Engineer: The target is the copper-binding protein from Pelistega europaea.

Target sequence: MKTALLVATASLSAVVYAQQQTTIKGEVRRIDLDKGKIAIKQDAVSDFKLPAMTLMYEVNKGLLNGVKAGDKVKFTATQQNNRYIINEIKVDN

Starting nanobody, numbered sequentially: QVQLVESGGGLVQPGRSLRLSCAASGYTFSELLFAWYRQAPGKQRELVASITSDGITDYADSVKGRFTISRDNGKNTVYLQMNSLKPEDTAVYYCNVVNLNYWGQGTQVTVSS

A model of the two together, with the target as the first chain:
Amino acid sequence: MKTALLVATASLSAVVYAQQQTTIKGEVRRIDLDKGKIAIKQDAVSDFKLPAMTLMYEVNKGLLNGVKAGDKVKFTATQQNNRYIINEIKVDN
Amino acid sequence: QVQLVESGGGLVQPGRSLRLSCAASGYTFSELLFAWYRQAPGKQRELVASITSDGITDYADSVKGRFTISRDNGKNTVYLQMNSLKPEDTAVYYCNVVNLNYWGQGTQVTVSS
């Protein structure tokens, strides 16, 4: 008796992204609470292969309580292709 | 994909100005972060200027007050206005889409008497 289990998988183009999380220091340049974005002038980030520069980060606005432009911050972020996403952020006194 | 074409380089005397252009195609220009880099012979490529999608600019200390980066989202073009050029500015200038790490082929700037 021959039993063939057919598992039909329909897969459209799925791009698997390696998610990088790294700890970064920088200074807040601008906050856009309505869009959940923050501009930070950051130290060089070797994990993103970036020199020191200002990046735009996506961030949950609940993480931004007490954070304002001009603050020195320490944060963790992930890069997903063309998106940079903050996971945690604290003012770095 | 994204294609970047730099133009506007040339040979100029010290103290003169040049305006570089970087025409971008094939992507949503308004969401991208752009940078100008330069590389002199025998030296490492260095960041010159950058501009975020919302217009925040940064400059290397060596060019502050002399160079201005700008963008025109309607023309899908990034500019580098280079004033008060010095021989030390001699390099190949590259346009870069930072988010996607795409690079143009470069345009030569030579500042010499």
């Amino acid at each position: 008796m021959k039993t063939a289990l057919l598992v039909a998988t329909a897969s459209l183009s799925a791009v698997v992204y390696a998610q990088q999380q790294t700890t970064i220091k920088g200074e807040v340049r601008r906050i856009d609470l309505d869009k959940g974005k923050i501009a930070i002038k950051q130290d060089a980030v070797s994990d993103f292969k970036l020199p020191a520069m200002t990046l735009m980060y996506e961030v949950n606005k609940g993480l931004l309580n007490g954070v304002k432009a001009g603050d020195k911050v320490k944060f963790t972020a992930t890069q997903q292709n063309n998106r940079y996403i903050i996971n945690e952020i604290k003012v770095d006194n | 994909q994204v294609q970047l074409v730099e133009s506007g380089g040339g040979l100029v005397q010290p103290g003169r100005s040049l305006r570089l252009s970087c025409a971008a195609s094939g992507y949503t220009f308004s969401e991208l972060l752009f940078a100008w880099y330069r590389q002199a012979p025998g030296k490492q490529r260095e960041l010159v200027a950058s501009i975020t999608s919302d217009g925040i600019t940064d400059y290397a200390d060596s060019v502050k007050g002399r160079f201005t980066i700008s963008r025109d989202n309607g023309k899908n073009t990034v500019y580098l206005q280079m004033n008060s050029l010095k021989p030390e500015d001699t390099a190949v200038y590259y346009c870069n889409v930072v988010n996607l790490n795409y690079w143009g082929q470069g345009t030569q700037v030579t500042v010499s008497s």

Analyst: All structures and outcomes here are computed, and none has been tested experimentally.

Engineer: True or false: the F34L, I56L variant binds less tightly than the starting design.

Analyst: False; it is predicted to bind more tightly and becomes the baseline. In CDR2, leucine 56 rests against target R29 and R30 as isoleucine did, while binder D54 gains packing against R30. Position 34 stays out of contact, and neither mutation can take sole credit.

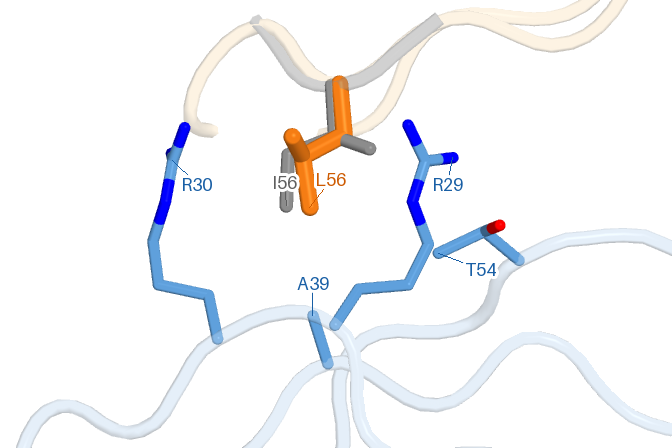
I56L beside target R29 and R30, with the old side chain gray, the new orange and target residues blue. Dashes in these pictures mark polar contacts in a single prediction; only those that persist from model to model count as bonds in the text.

Engineer: True or false: L33D, S53A, D54I and D58S would boost affinity.

Analyst: False; predicted affinity drops sharply. The binder gives up salt bridges from D54 to target R30 and from D58 to target R29 and K41. D33 also puts a charge against the target's hydrophobic L55 and M56, another plausible cost.

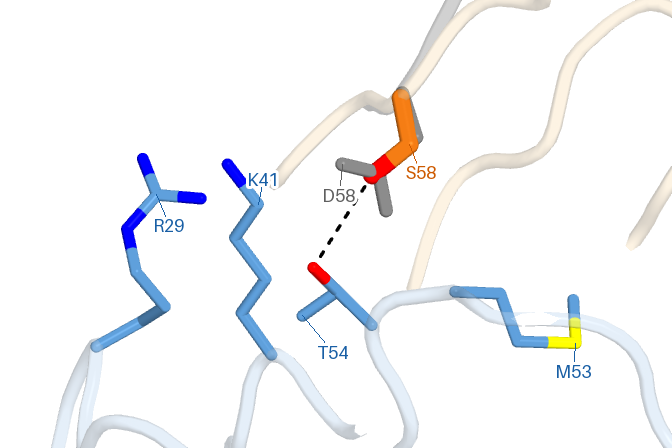
D58S near target R29, K41 and T54.

Engineer: What's the verdict on T52L with D54E?

Analyst: Unfavorable: much weaker predicted binding. Leucine 52 keeps target M56 but loses T54. Glutamate preserves the charge at 54 yet makes no lasting contact, so charge alone seems insufficient.

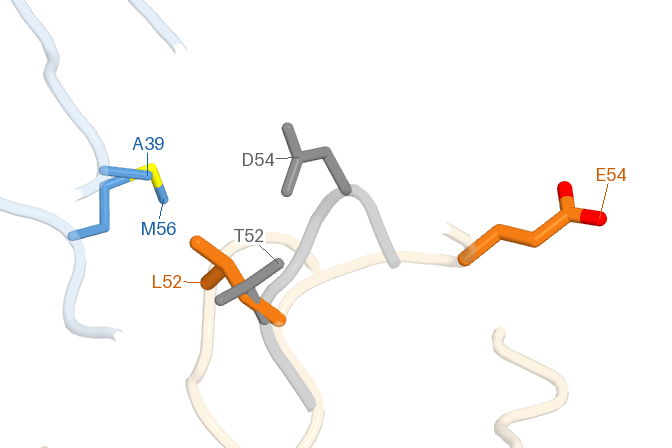
T52L and D54E near target A39 and M56, with the old binder overlaid on the new pose.

Engineer: What happens to binding with L33F, S53D, N99Q and L100R?

Analyst: It likely goes up, and all four join the baseline. In CDR1, the larger F33 spans target L55, M56 and Y84, a surface suited to an aromatic ring. Binder D53 gains a salt bridge to target K37. In CDR3, Q99 adds contacts with target Q79 and Y84, while R100 hydrogen-bonds to N82 where leucine packed. Their separate contributions are unknown.

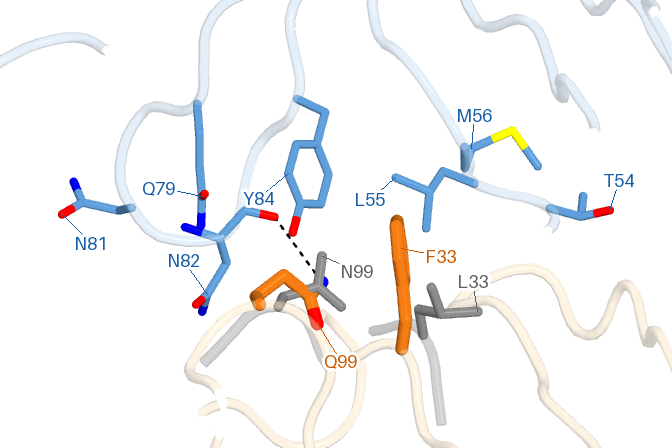
L33F and N99Q among target L55, M56, Q79, N82 and Y84.

Engineer: Would T28F with D54N bind better or worse than the baseline?

Analyst: Far worse, by prediction. Neutral N54 trades the salt bridge to target R30 for a hydrogen bond. The pose shifts, and binder F33 loses target Y84. Position 28 has no stable contact before or after.

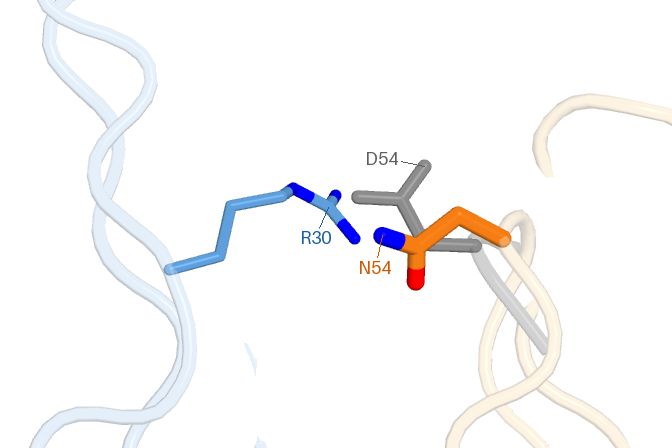
D54N beside target R30, with the old binder overlaid on the new pose.

Engineer: True or false: the T28S, D54S variant binds less tightly than the baseline.

Analyst: False; modelled binding is roughly equal, and the baseline stands. Binder S28 only grazes target N82, and S54 also replaces the R30 salt bridge with a hydrogen bond. That bridge therefore looks dispensable, and its loss alone cannot explain the previous round.

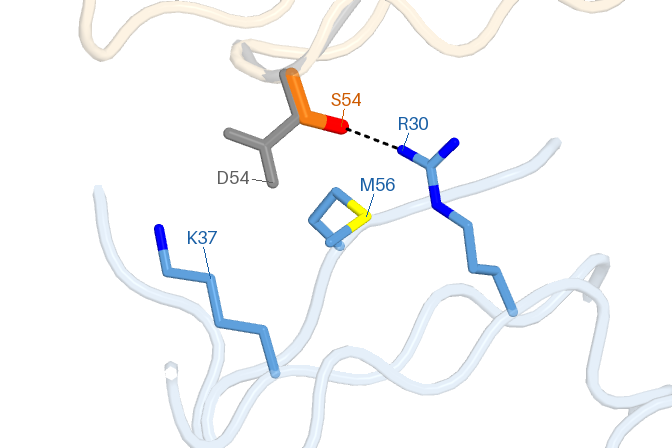
D54S near target R30, K37 and M56.

Engineer: True or false: F33Y, S50L and D58S would raise affinity.

Analyst: False; expected affinity falls steeply. No reliable complex emerges, so the new contacts are unknown. Serine cannot keep binder D58's salt bridge to target K41, and leucine may crowd position 50, where serine just brushes target M53.

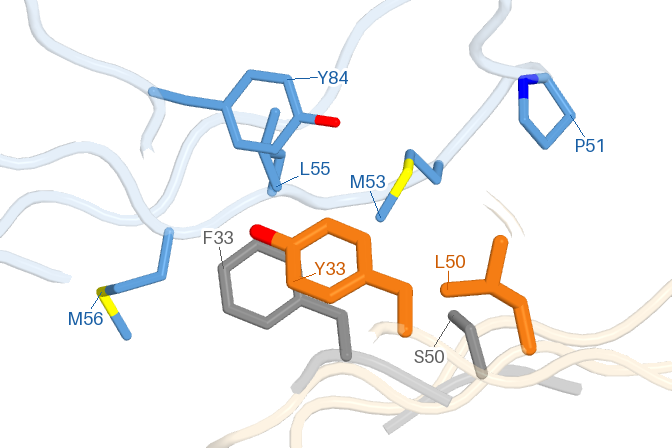
F33Y and S50L near target M53, L55, M56 and Y84.

Engineer: What's the verdict on L32T, S50V, D54E and D58Y?

Analyst: Unfavorable: far weaker predicted binding, again without a trustworthy placement. As in the previous round, the binder's position 50 grows and the acid facing target K41 disappears, making both suspects.

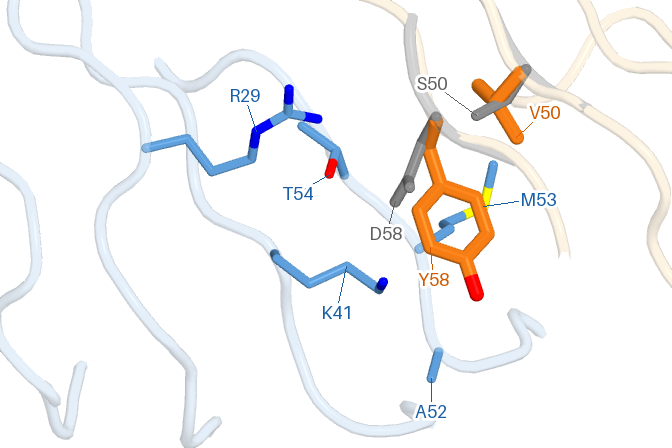
D58Y and S50V near target K41, M53 and T54, with the variant overlaid on the earlier pose.

Engineer: What happens with F33Y, T52I and Q99V?

Analyst: Binding likely goes down a long way. Binder Y33 hydrogen-bonds to the backbone of target M56 but loses Y84, and I52 moves from target M56 to T54. V99 still touches target N82 and Y84, but glutamine's hydrogen bonds to Q79 and N82 are gone.

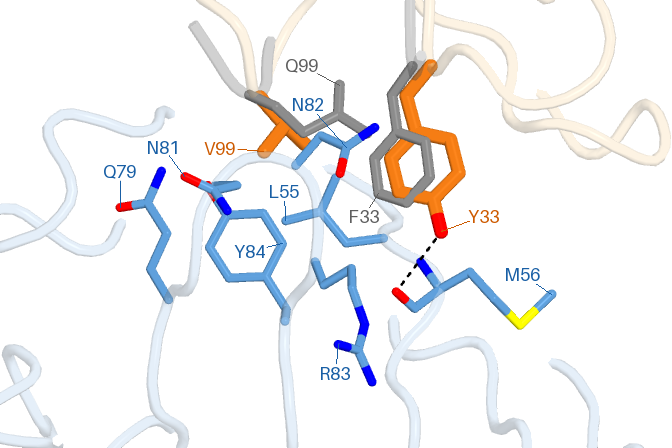
Q99V and F33Y near target M56, Q79, N82 and Y84.

Engineer: Would F33Y, S50F, Q99M and R100E do better or worse?

Analyst: Much worse in the prediction, with no dependable pose to inspect. The binder again has extra bulk at 50 and loses the amide at 99 beside target N82, but the cause remains uncertain.

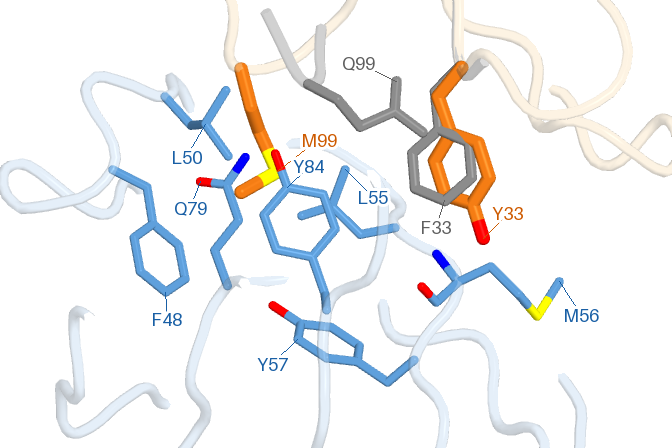
Q99M and F33Y near target L55, Q79 and Y84, with the variant overlaid on the earlier pose.

Engineer: True or false: the L56V, Q99M variant binds less tightly than the baseline.

Analyst: True, far less tightly as modelled. The shorter V56 leaves target R29 for A39 and T54. M99 reaches target F48 and L50 but forfeits the hydrogen bonds to Q79 and N82, suggesting that hydrophobic contact is a poor substitute there.

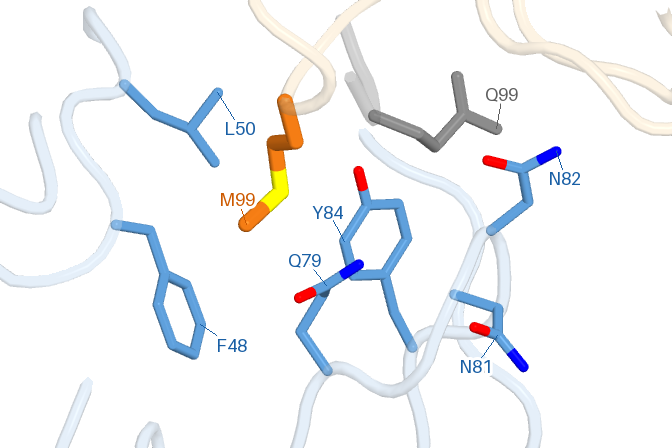
Q99M among target F48, L50, Q79 and Y84.

Engineer: True or false: T52V, Q99N and R100L would boost affinity.

Analyst: True, predicted affinity goes up, giving a new baseline. V52 matches threonine's size but is nonpolar, and adds target L55 to its M56 contact. Restored N99 loses target Q79 but keeps the hydrogen bond to N82's backbone. Binder L100 packs against N82, and binder Y27 now engages it too. The gain belongs to the combination.

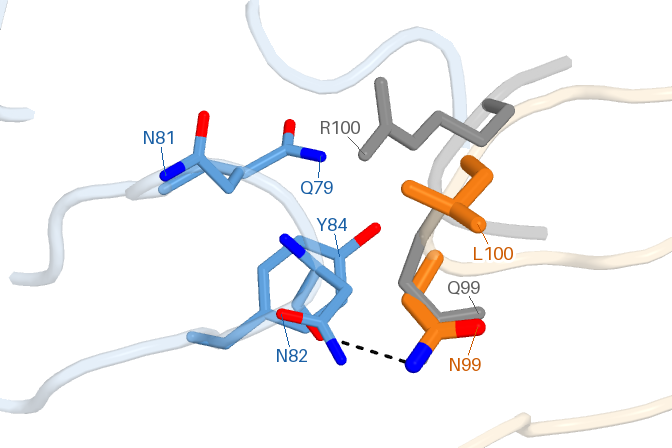
Q99N and R100L near target Q79, N82 and Y84.

Engineer: What's the verdict on F33N, L56I and L100E?

Analyst: Unfavorable: much weaker computed binding. Small, polar N33 keeps only target L55, losing M56 and Y84, and E100 scarcely reaches N82. I56 retains target R29 and R30, so the lost packing elsewhere seems the likelier cause.

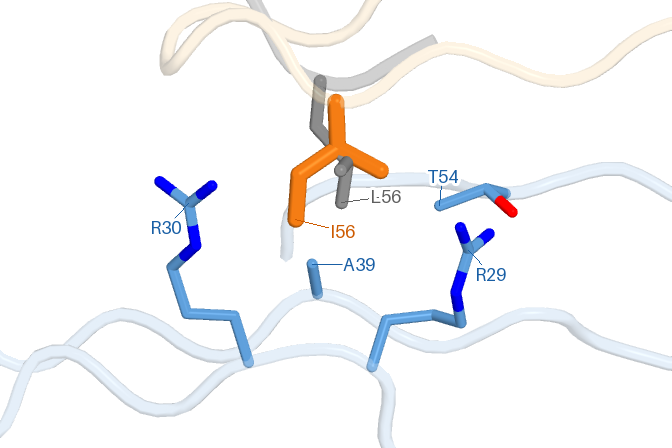
L56I beside target R29 and R30.

Engineer: What happens with F33G, D53Y and L100N?

Analyst: Binding likely drops greatly. Glycine removes the ring covering target L55, M56 and Y84. Binder Y53 lies against target K37 and M56 but cannot form a salt bridge. N100 hydrogen-bonds to target N82, while binder Y27 and E31 let go of it.

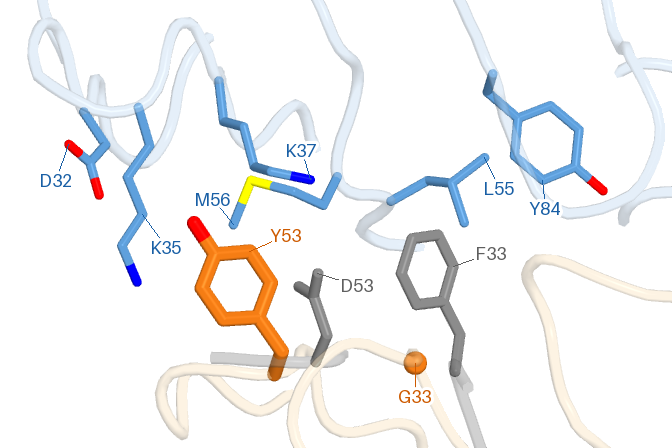
D53Y and F33G near target K37, L55, M56 and Y84.

Engineer: Would F33Y, D53E and L100A bind better or worse?

Analyst: Far worse, as predicted. Binder E53 preserves the salt bridge to target K37, but A100 is nearly out of reach of N82. Y33 again gains the M56 backbone hydrogen bond and loses target Y84, so its hydroxyl may pull the ring out of place.

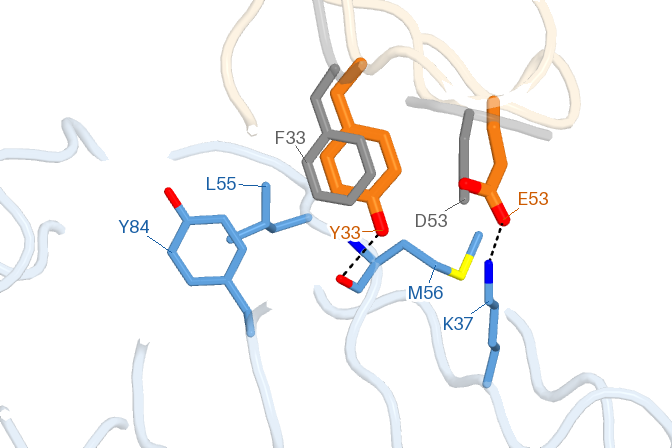
F33Y and D53E near target K37, M56 and Y84.

Engineer: True or false: the Y27I, S50T, D54R variant binds less tightly than the baseline.

Analyst: True, it is expected to bind less tightly. I27 loses tyrosine's hydrogen bond and packing with target N82, while T50 changes little. R54 makes no lasting contact, possibly repelled by target R30, and binder D53 switches from K37 to R30.

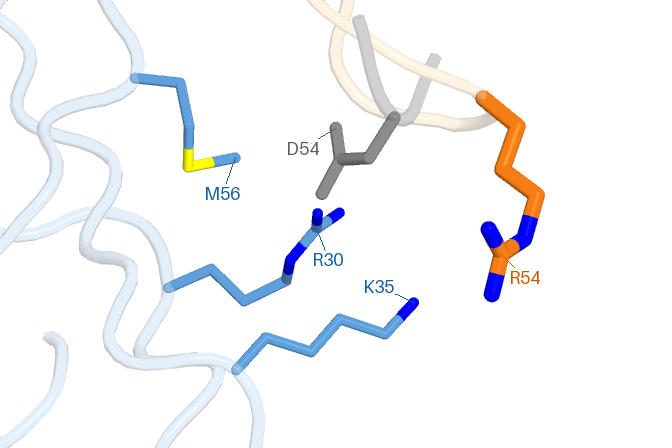
D54R near target R30, K35 and M56.

Engineer: True or false: Y27F, F33G and L100Q would raise affinity.

Analyst: False; modelled affinity falls sharply. Binder Q100 still packs against target N82, but F27, lacking the hydroxyl, loses it. G33 again leaves the target's L55, M56 and Y84 without the ring, plausibly a major cost.

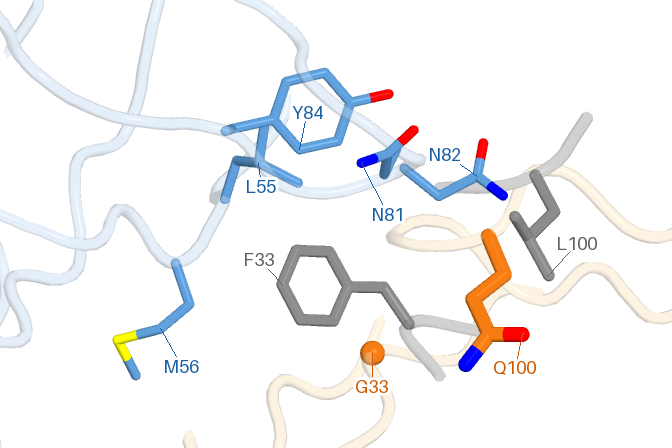
F33G and L100Q near target L55, M56, N82 and Y84.

Engineer: Which design comes out best?

Analyst: The baseline from round 12, predicted with a confident interface to bind far better than the start. It carries L33F, F34L, T52V, S53D and I56L.

Final sequence: QVQLVESGGGLVQPGRSLRLSCAASGYTFSELFLAWYRQAPGKQRELVASIVDDGLTDYADSVKGRFTISRDNGKNTVYLQMNSLKPEDTAVYYCNVVNLNYWGQGTQVTVSS

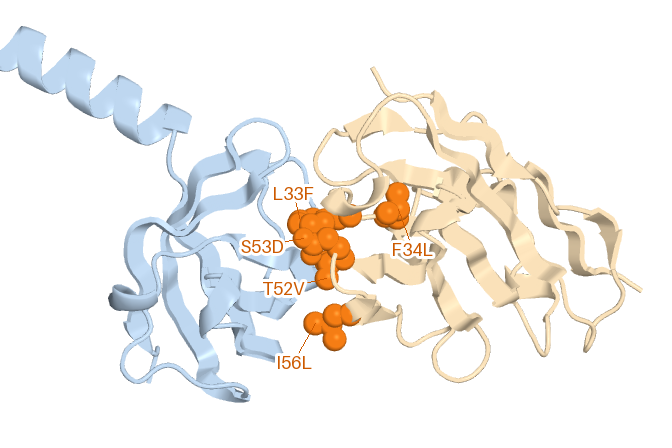
The final complex, with the target pale blue, the binder pale orange and changed side chains as orange spheres.

Engineer: What does this target want from a binder?

Analyst: The predictions favor hydrophobic cover in the middle: binder F33 and a compact V52 over target L55 and M56, with F33 reaching Y84. Binder Y37, L47 and V98 cover target P51 and M53.

Along the basic edge, they favor binder D53 facing target K37, D58 facing K41 and T54, and L56 against R29 and R30. Position 54 accepts aspartate or serine. Target N82 suits hydrogen-bonding partners, namely binder Y27, E31 and an amide at 99, with leucine or arginine at 100.

They disfavor tyrosine or small residues at 33, enlarging 50, going beyond valine's size at 52, bulkier or basic residues at 54, removing D58, and hydrophobic replacements at 99. Every round combines mutations, so these individual preferences remain inferences.